The target is dihydroneopterin aldolase.

Target sequence: MTSHSQALRQILSQNQAVTALFLEKIIRDVDIGVHEHEIGNFQRLSFDLHVMIRGDSQPKNDEIADVLNYEYLIAALDETLNSERVSLLETLANRLLDRILQPELVESATVVITKLDVLDGDGHLGCSITRMK

Starting nanobody, numbered sequentially along the chain: EVQLVESGGGVVQPGGSLRLSCAASGSLSEFDVMYWYRQAAGIERELIATIIKSGDTRYVDSVKGRFTISRDNSENTMYLQMNSLRAEDTGLYYCAAVRLEYGLPRQYWGQGTLVTVSS

In silico complex, binder last:
């Protein structure tokens, strides 16, 4: 049974150093939801964005943050929020992931979207999606 | 079925003004929210202004202070007053509106009106 050993070696050969870039608890007012009381009534959403970058030339190049930094994440967020209205958090999260994953160096990303104004302030409700290229 | 029709687009010099109109075939009071979007060549459509049934408005930063969205329910028309126009305001301007149909939100779109800002 060599197929299992080959799969394990492929996973281990992909065990490269990985850099995480993240932005957490960014709050935006968003027009989202399916219910009548939600339409046009902007809701506070909190965004946590985590991006995994396959790193390989770290010692000489402290510019990786300059190429992929928080400004790239903020731009991806605001471009997504300024696009067409969506009704579901999952749709919003997937559209955001589409933009976040565009740079070639990005290997994977996680988007967490939390509705801050539900549950009468008693807890949080949200959506978390991870996507790998 | 609802139709939204934009008008008022045209060619204007930088610093000039235009007023866009969005006429609805039904009653504007049916819509919980209405929007203006714009689309420059080669770019995705972007939301620029929002007005809800209560009259509250929101704008993206690039147009704040220059553009004003309003609605007139008696004329079934939404407006976008655009002042201090810049070259980057050139594009197709679309109105959109959302209402509930069978308990679910449905968004309607106009066909667009072209605004060209050039000297």
């Amino acid at each position: 049974m060599t197929s299992h050993s080959q799969a394990l070696r492929q996973i281990l050969s992909q065990n490269q150093a990985v850099t995480a870039l993240f932005l957490e608890k960014i709050i935006r007012d968003v027009d989202i939801g399916v219910h009548e009381h939600e339409i046009g009534n902007f809701q506070r959403l909190s965004f946590d964005l985590h991006v995994m970058i396959r790193g390989d030339s770290q010692p000489k190049n402290d510019e990786i943050a300059d190429v992929l930094n928080y400004e790239y994440l903020i731009a991806a967020l605001d471009e997504t929020l300024n696009s067409e209205r969506v009704s579901l958090l999952e749709t919003l999260a997937n559209r955001l992931l589409d933009r976040i994953l565009q740079p070639e160096l990005v290997e994977s990303a996680t988007v967490v979207i939390t509705k801050l104004d539900v549950l009468d302030g008693d807890g949080h409700l949200g959506c978390s999606i991870t996507r790998m290229k | 079925e609802v139709q939204l029709v934009e008008s008022g687009g045209g060619v204007v010099q930088p610093g000039g003004s235009l007023r866009l109109s969005c006429a609805a075939s039904g009653s504007l009071s049916e819509f919980d929210v209405m929007y203006w979007y714009r689309q420059a060549a080669g770019i995705e459509r972007e939301l620029i202004a929002t007005i809800i049934k209560s009259g509250d408005t929101r704008y993206v930063d690039s147009v704040k202070g220059r553009f004003t969205i309003s609605r007139d329910n008696s004329e079934n028309t939404m407006y976008l007053q655009m002042n201090s126009l810049r070259a980057e305001d050139t594009g197709l301007y679309y109105c959109a509106a959302v209402r509930l149909e069978y308990g679910l939100p449905r968004q309607y779109w106009g066909q667009g009106t072209l605004v060209t800002v050039s000297s």

All structures here are computed, so every effect on binding is a prediction rather than a measurement.

## Variant 1: Y35R/P105A

The binder's Y35, in CDR1, hydrogen-bonds to target D31, while its P105, in CDR3, rests against target V34 and I39. Does Y35R/P105A give the target a stronger partner?

Prediction: No, a weaker one. The variant finds no reliable binding position, perhaps because it gives up both a well-placed hydroxyl and a rigid ring. The starting design remains our template, the best design so far.

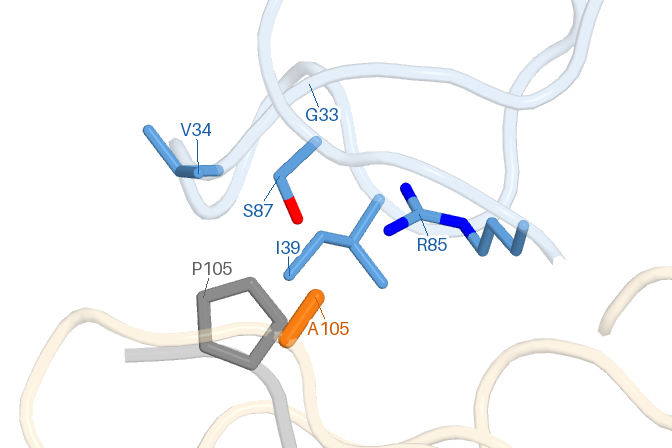
P105A near target V34 and I39, with the old side chain in gray, the new one in orange and target residues in blue. Only one of the repeated predictions is pictured each time, with dashes for its possible hydrogen bonds; the description keeps to bonds found in a majority of the models.

## Variant 2: D32Q/I52T

In CDR1, D32 touches target I39 and sits near the like-charged target E36. In CDR2, I52 lies against target G40. Can I order D32Q/I52T without worrying about losing binding?

Prediction: Yes, binding is expected to improve. Q32 and T52 keep the contacts with target I39 and G40. Neutral glutamine plausibly relieves the charge repulsion, though T52 may contribute too. Both join the template.

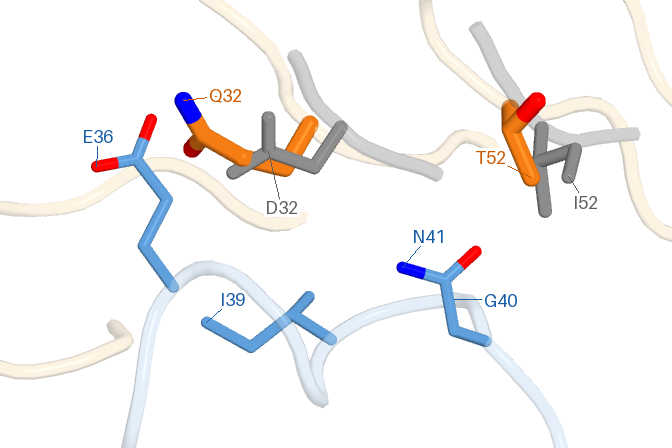
D32Q/I52T beside target E36, I39 and G40.

## Variant 3: R58N/P105K

CDR2's R58 forms a salt bridge with target D29 and leans on target F42, while P105 meets target V34 and I39. Is R58N/P105K positive, negative or null for affinity?

Prediction: Strongly negative, most likely. No dependable complex emerges. Asparagine cannot form a salt bridge, and lysine probably suits a hydrophobic patch poorly. Neither is kept.

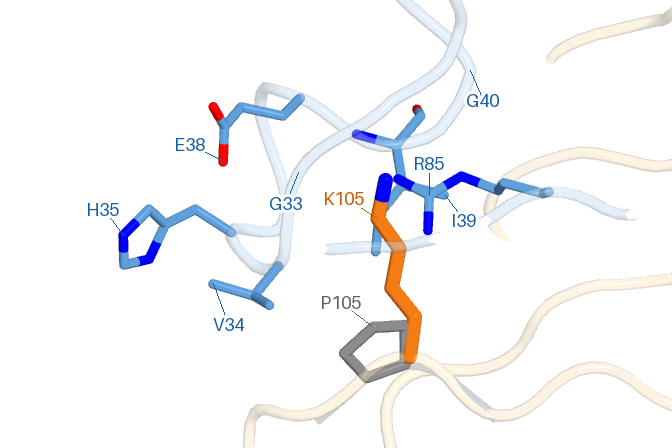
P105K laid onto the earlier design's pose, near target V34 and I39.

## Variant 4: V33I/T50A/T52I/G103R

The binder's V33 touches target I39 and G40, T50 meets target F42, T52 meets target G40, and G103 grazes target V34. Is V33I/T50A/T52I/G103R a gain-of-binding variant?

Prediction: No, computed binding falls sharply. With the nanobody's placement uncertain, contacts cannot tell us which change is responsible. The template stands.

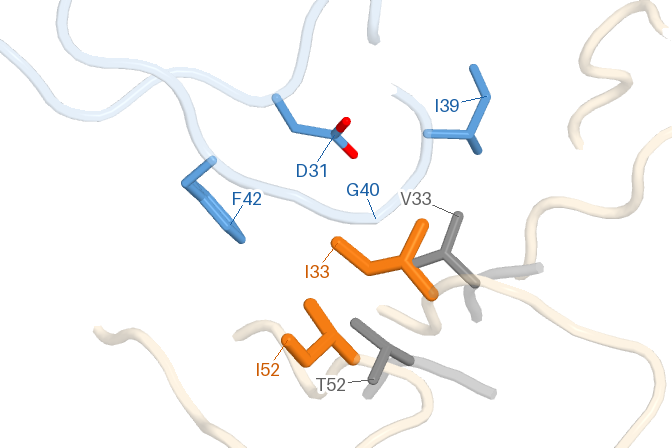
V33I and T52I near target I39, G40 and F42.

## Variant 5: V33Q/Y35K/R58K/L100K

V33 lies against target I39 and G40, and CDR3's L100 against target E36 and I39. Y35 and R58 bond to target D31 and D29, respectively. In which direction does V33Q/Y35K/R58K/L100K push binding?

Prediction: Steeply downward. The variant has no convincing fit and is dropped. Lysines might seem suited to this acidic surface, but charge apparently cannot replace the shapes of the original side chains.

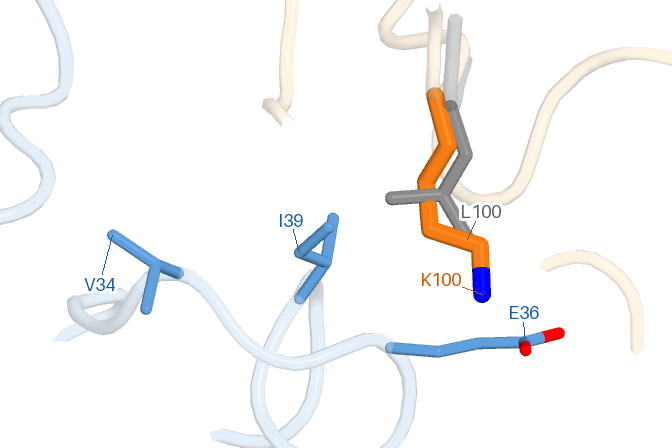
L100K overlaid on the earlier design's pose, near target V34, E36 and I39.

## Variant 6: E30D/T57E

Neither E30 in CDR1 nor T57 in CDR2 makes lasting contact with the target. Does E30D/T57E make a stronger partner than the template?

Prediction: No, a roughly equivalent one. The new side chains also stay clear of the target, which probably explains the small effect. The template is unchanged.

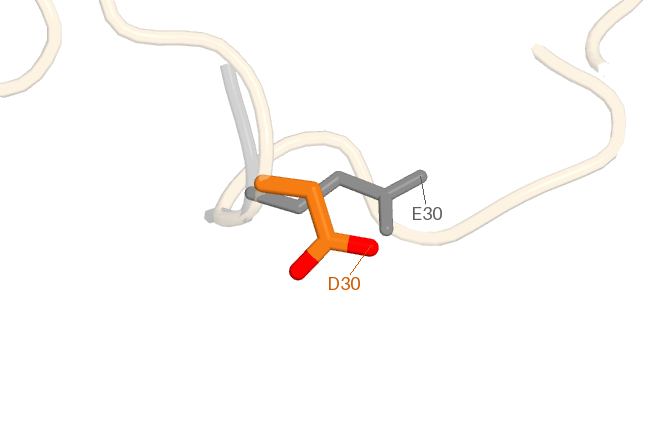
E30D, with no target residue close enough to draw.

## Variant 7: Y102D/R106H

Y102 and R106 sit in CDR3, and neither touches the target consistently. Can I order Y102D/R106H without risking binding?

Prediction: Yes, modelled binding improves. The new residues make no steady contact either, but the binder's framework R45 gains a hydrogen bond to the backbone of target S83. The benefit may be indirect, through the loop's shape or charge. Both changes carry forward.

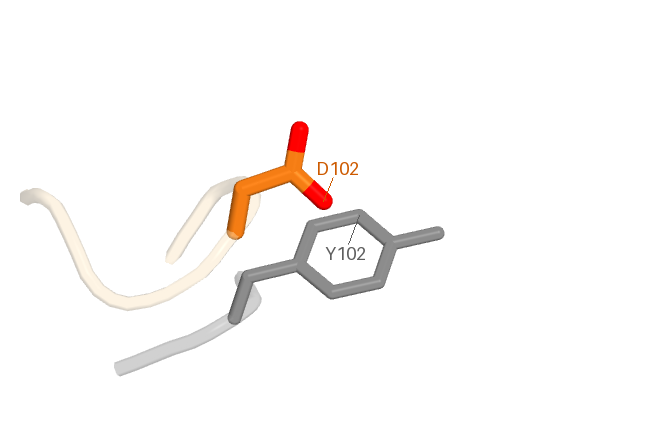
Y102D, with no target residue within drawing distance.

## Variant 8: P105S/Q107W

P105 rests on target V34 and I39, and nearby Q107 hydrogen-bonds to the backbone of target R85. How does P105S/Q107W rate for affinity: positive, negative or null?

Prediction: Very negative, most likely. No binding arrangement is well supported. Serine may loosen the loop, and bulky tryptophan may be unable to reproduce glutamine's bond. We keep the template.

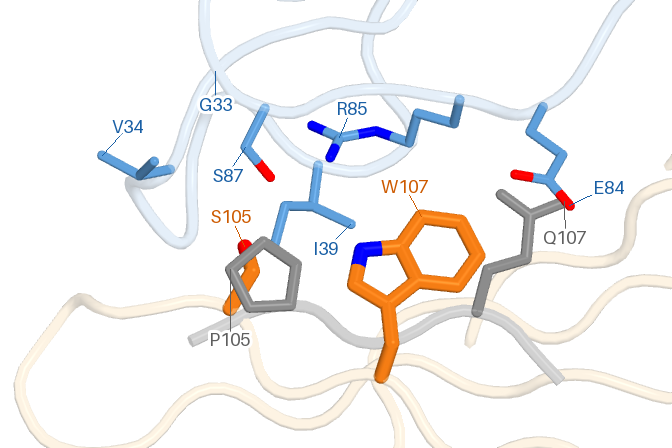
P105S/Q107W near target V34, I39 and R85.

## Variant 9: V33I/D102Y

V33 contacts target I39 and G40, whereas D102 has no regular partner on the target. Should V33I/D102Y count as a gain-of-binding variant?

Prediction: No, it is expected to lose binding. I33 touches only target G40. Elsewhere, Q32 loses a contact with target E36, and R45 its bond to target S83. Either the larger side chain at 33 or the return of Y102 could be responsible, and neither is adopted.

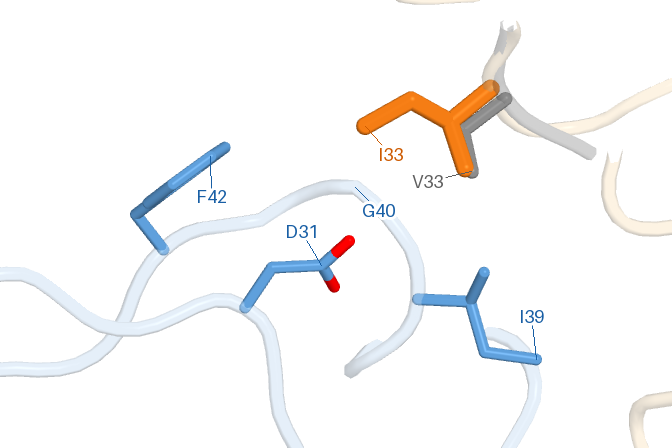
V33I among target D31, I39, G40 and F42.

## Variant 10: Q32K/T57E/L100E/Q107E

Q32 and L100 both touch target E36 and I39, Q107 bonds to the backbone of target R85, and T57 has no stable contact. Which way does Q32K/T57E/L100E/Q107E move binding?

Prediction: Far downward. The complex is poorly defined, and the template stays. E100 could repel target E36, though any of the other changes may share the blame.

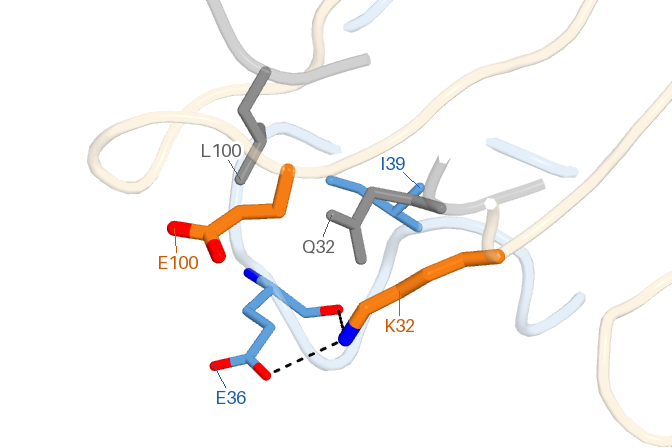
Q32K and L100E beside target E36 and I39.

## Variant 11: V33I/T52V/L100S/H106R

V33 meets target I39 and G40, T52 meets target G40, and L100 meets target E36 and I39. H106 has no steady contact. Does V33I/T52V/L100S/H106R offer the target a stronger partner?

Prediction: Yes, a stronger one. I33 now reaches target D31, G40 and F42, V52 stays on target G40, and S100 keeps only target E36. The Q32 contact with target E36 and the R45 bond to target S83 disappear, as does a like-charge approach between binder E44 and target E79.

Isoleucine's extra carbon may fill the space beside target F42. However, V33I also appeared in two losing variants, so any benefit seems to depend on the accompanying changes. All four enter the template.

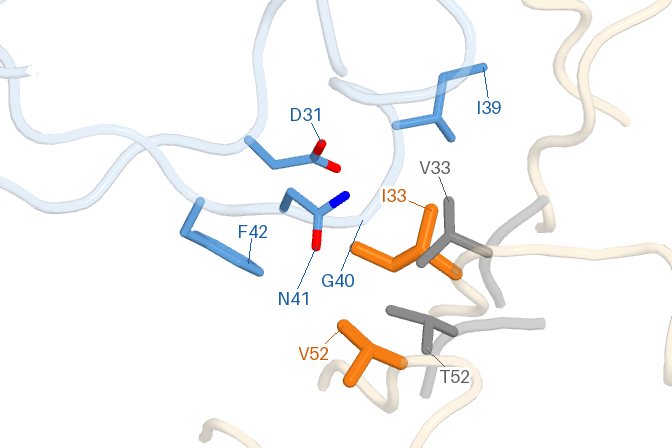
V33I and T52V near target D31, G40 and F42.

## Variant 12: I33R/P105Y

I33 nestles against target D31, G40 and F42, and P105 against target V34 and I39. Can I order I33R/P105Y and count on keeping binding?

Prediction: No, computed binding drops a long way. The nanobody has no settled position, possibly because both larger side chains crowd closely fitted sites. Both are discarded.

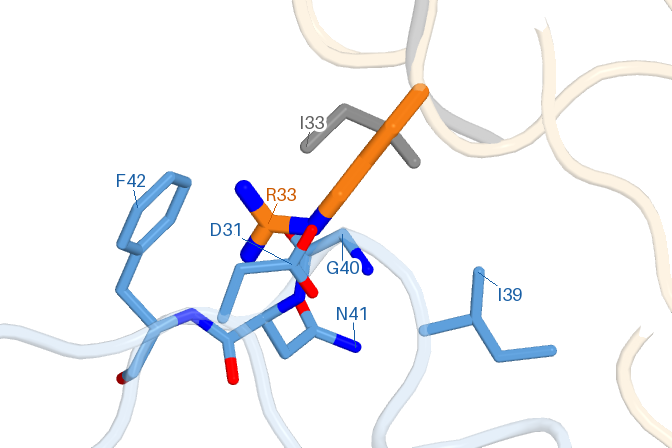
I33R laid onto the earlier design's pose, near target D31, G40 and F42.

## Variant 13: R58P/S100R/P105V/Q107H

R58 engages target D29 and F42. In CDR3, S100 touches target E36, P105 touches target V34 and I39, and Q107 brushes target R85. Is R58P/S100R/P105V/Q107H positive, negative or null for affinity?

Prediction: Heavily negative, most likely. No trustworthy complex forms. Proline at 58 cannot make the salt bridge and may distort its strand, though its effect is not isolated here. The template holds.

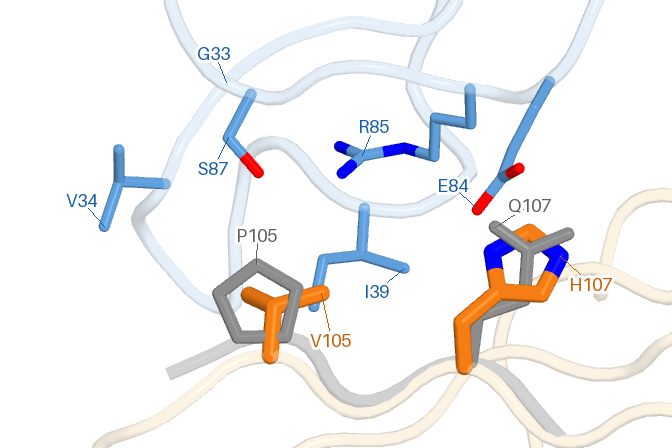
P105V and Q107H overlaid on the earlier design's pose, near target V34, I39 and R85.

## Variant 14: I33L/R58L

I33 and R58 share target F42. The first also touches target D31 and G40, and the second pairs with target D29. Does I33L/R58L gain binding?

Prediction: No, it is expected to lose a great deal. Its placement is unresolved, and we set it aside. Leucine is uncharged and branches differently from isoleucine, so hydrophobicity alone seems insufficient here.

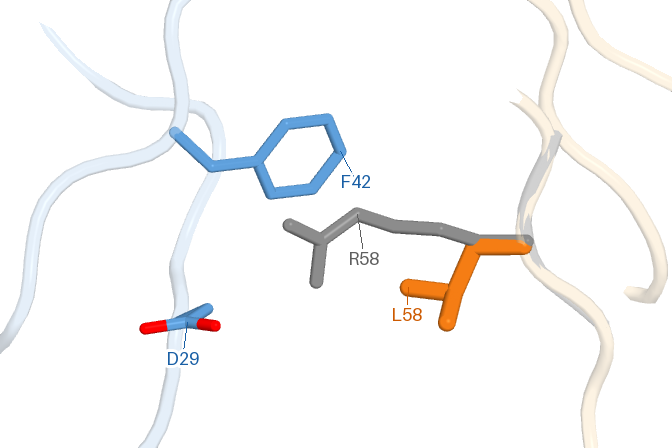
R58L placed on the earlier design's pose, beside target D29 and F42.

## Variant 15: T50A/R58Y

T50 and R58 both press against target F42, with R58 also bridging to target D29. In which direction does T50A/R58Y push binding?

Prediction: Sharply downward. Y58 still touches target F42, but the salt bridge is gone, A50 makes no steady contact, and I33 loses target D31. A new hydrogen bond from Q32 to target E36 apparently cannot offset these losses. The template remains.

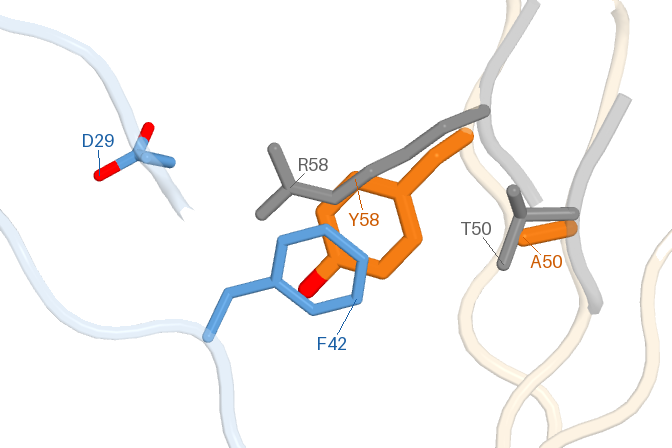
T50A/R58Y beside target D29 and F42.

## Variant 16: I33V/R58Q/S100A/L104F

I33 contacts target D31, G40 and F42, and R58 holds target D29 and F42. S100 touches target E36, while L104 skims target V34. Does I33V/R58Q/S100A/L104F make a stronger partner?

Prediction: No, a weaker one. V33 retains only target G40, and Q58 only target F42. A100 and F104 keep their predecessors' contacts, so the lost salt bridge and reduced packing at 33 are the likelier causes. Nothing carries forward.

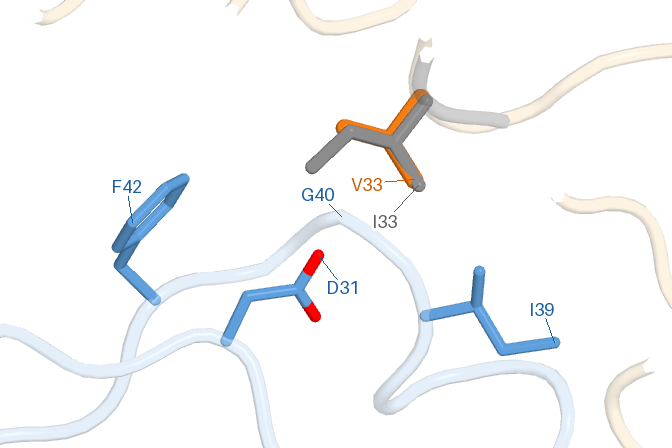
I33V near target D31, G40 and F42.

## Variant 17: Q32R/Y35N

Q32 rests on target I39, and Y35 hydrogen-bonds to target D31. Can I order Q32R/Y35N without fear of losing binding?

Prediction: No, a large drop is expected. The variant has no clear docking position and is not kept. Asparagine may be too short to reach target D31, although R32 could also interfere.

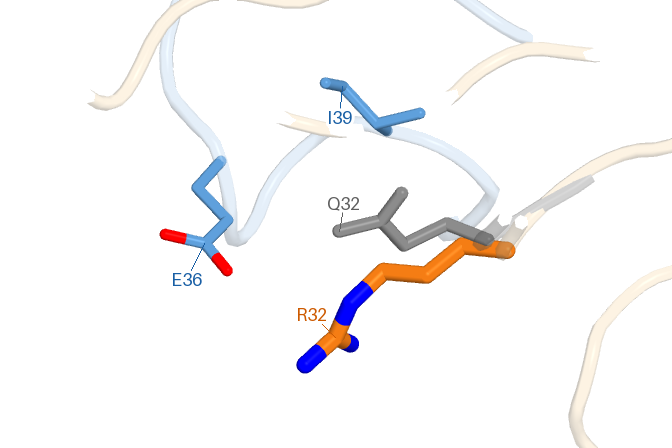
Q32R laid onto the earlier design's pose, near target E36 and I39.

## Variant 18: R58F/Q107R

R58 pairs with target D29 and lies against target F42, while Q107 only just reaches target R85. Would you rate R58F/Q107R positive, negative or null for affinity?

Prediction: Strongly negative, most likely. No reliable interface emerges. Phenylalanine could suit target F42 but offers no charge to target D29, a plausible reason for the loss. The template stays.

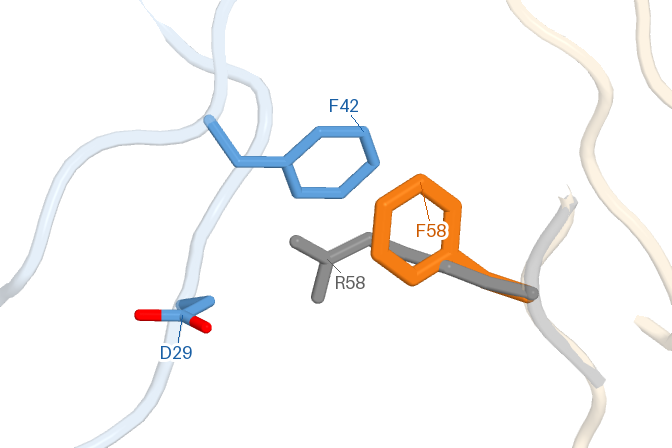
R58F overlaid on the earlier design's pose, beside target D29 and F42.

## What this target wants

The best design is variant 11, which differs from the start by D32Q/V33I/I52V/L100S/Y102D and is predicted to bind far better.

Final sequence: EVQLVESGGGVVQPGGSLRLSCAASGSLSEFQIMYWYRQAAGIERELIATIVKSGDTRYVDSVKGRFTISRDNSENTMYLQMNSLRAEDTGLYYCAAVRSEDGLPRQYWGQGTLVTVSS

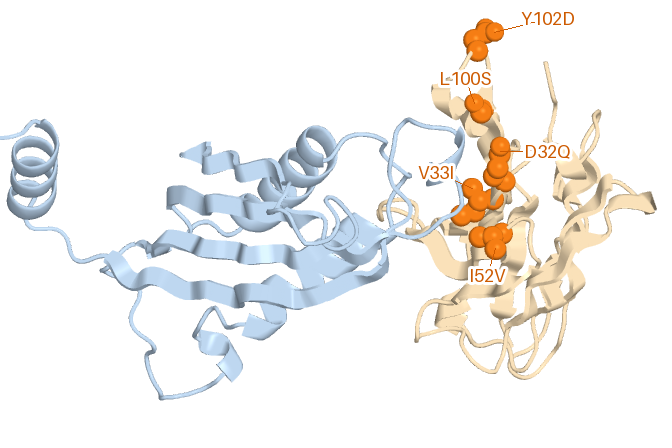
The final complex, with the target in pale blue, the binder in pale orange and side chains that differ from the start as orange spheres.

The predictions favor keeping three binder residues: R58 for its salt bridge to target D29 and contact with target F42, Y35 for its hydrogen bond to target D31, and P105 for its compact fit against target V34 and I39. Every variant replacing one of them fares worse, although each also carries other changes.

Around these, the predictions favor neutral glutamine at 32, near target E36, and the beta-branched I33, T50 and V52 over target G40 and F42. Small S100 is compatible with target E36, and D102 may help indirectly. The binder also uses contacts that no variant tests: V98 with target I39, Y37 and W109 with target E84, L47 with target N82, and a salt bridge from E44 to target R99.

The predictions argue against putting an acid beside target E36, crowding the hydrophobic patch, or swapping fitted side chains for lysine or arginine simply because the target has acidic residues nearby.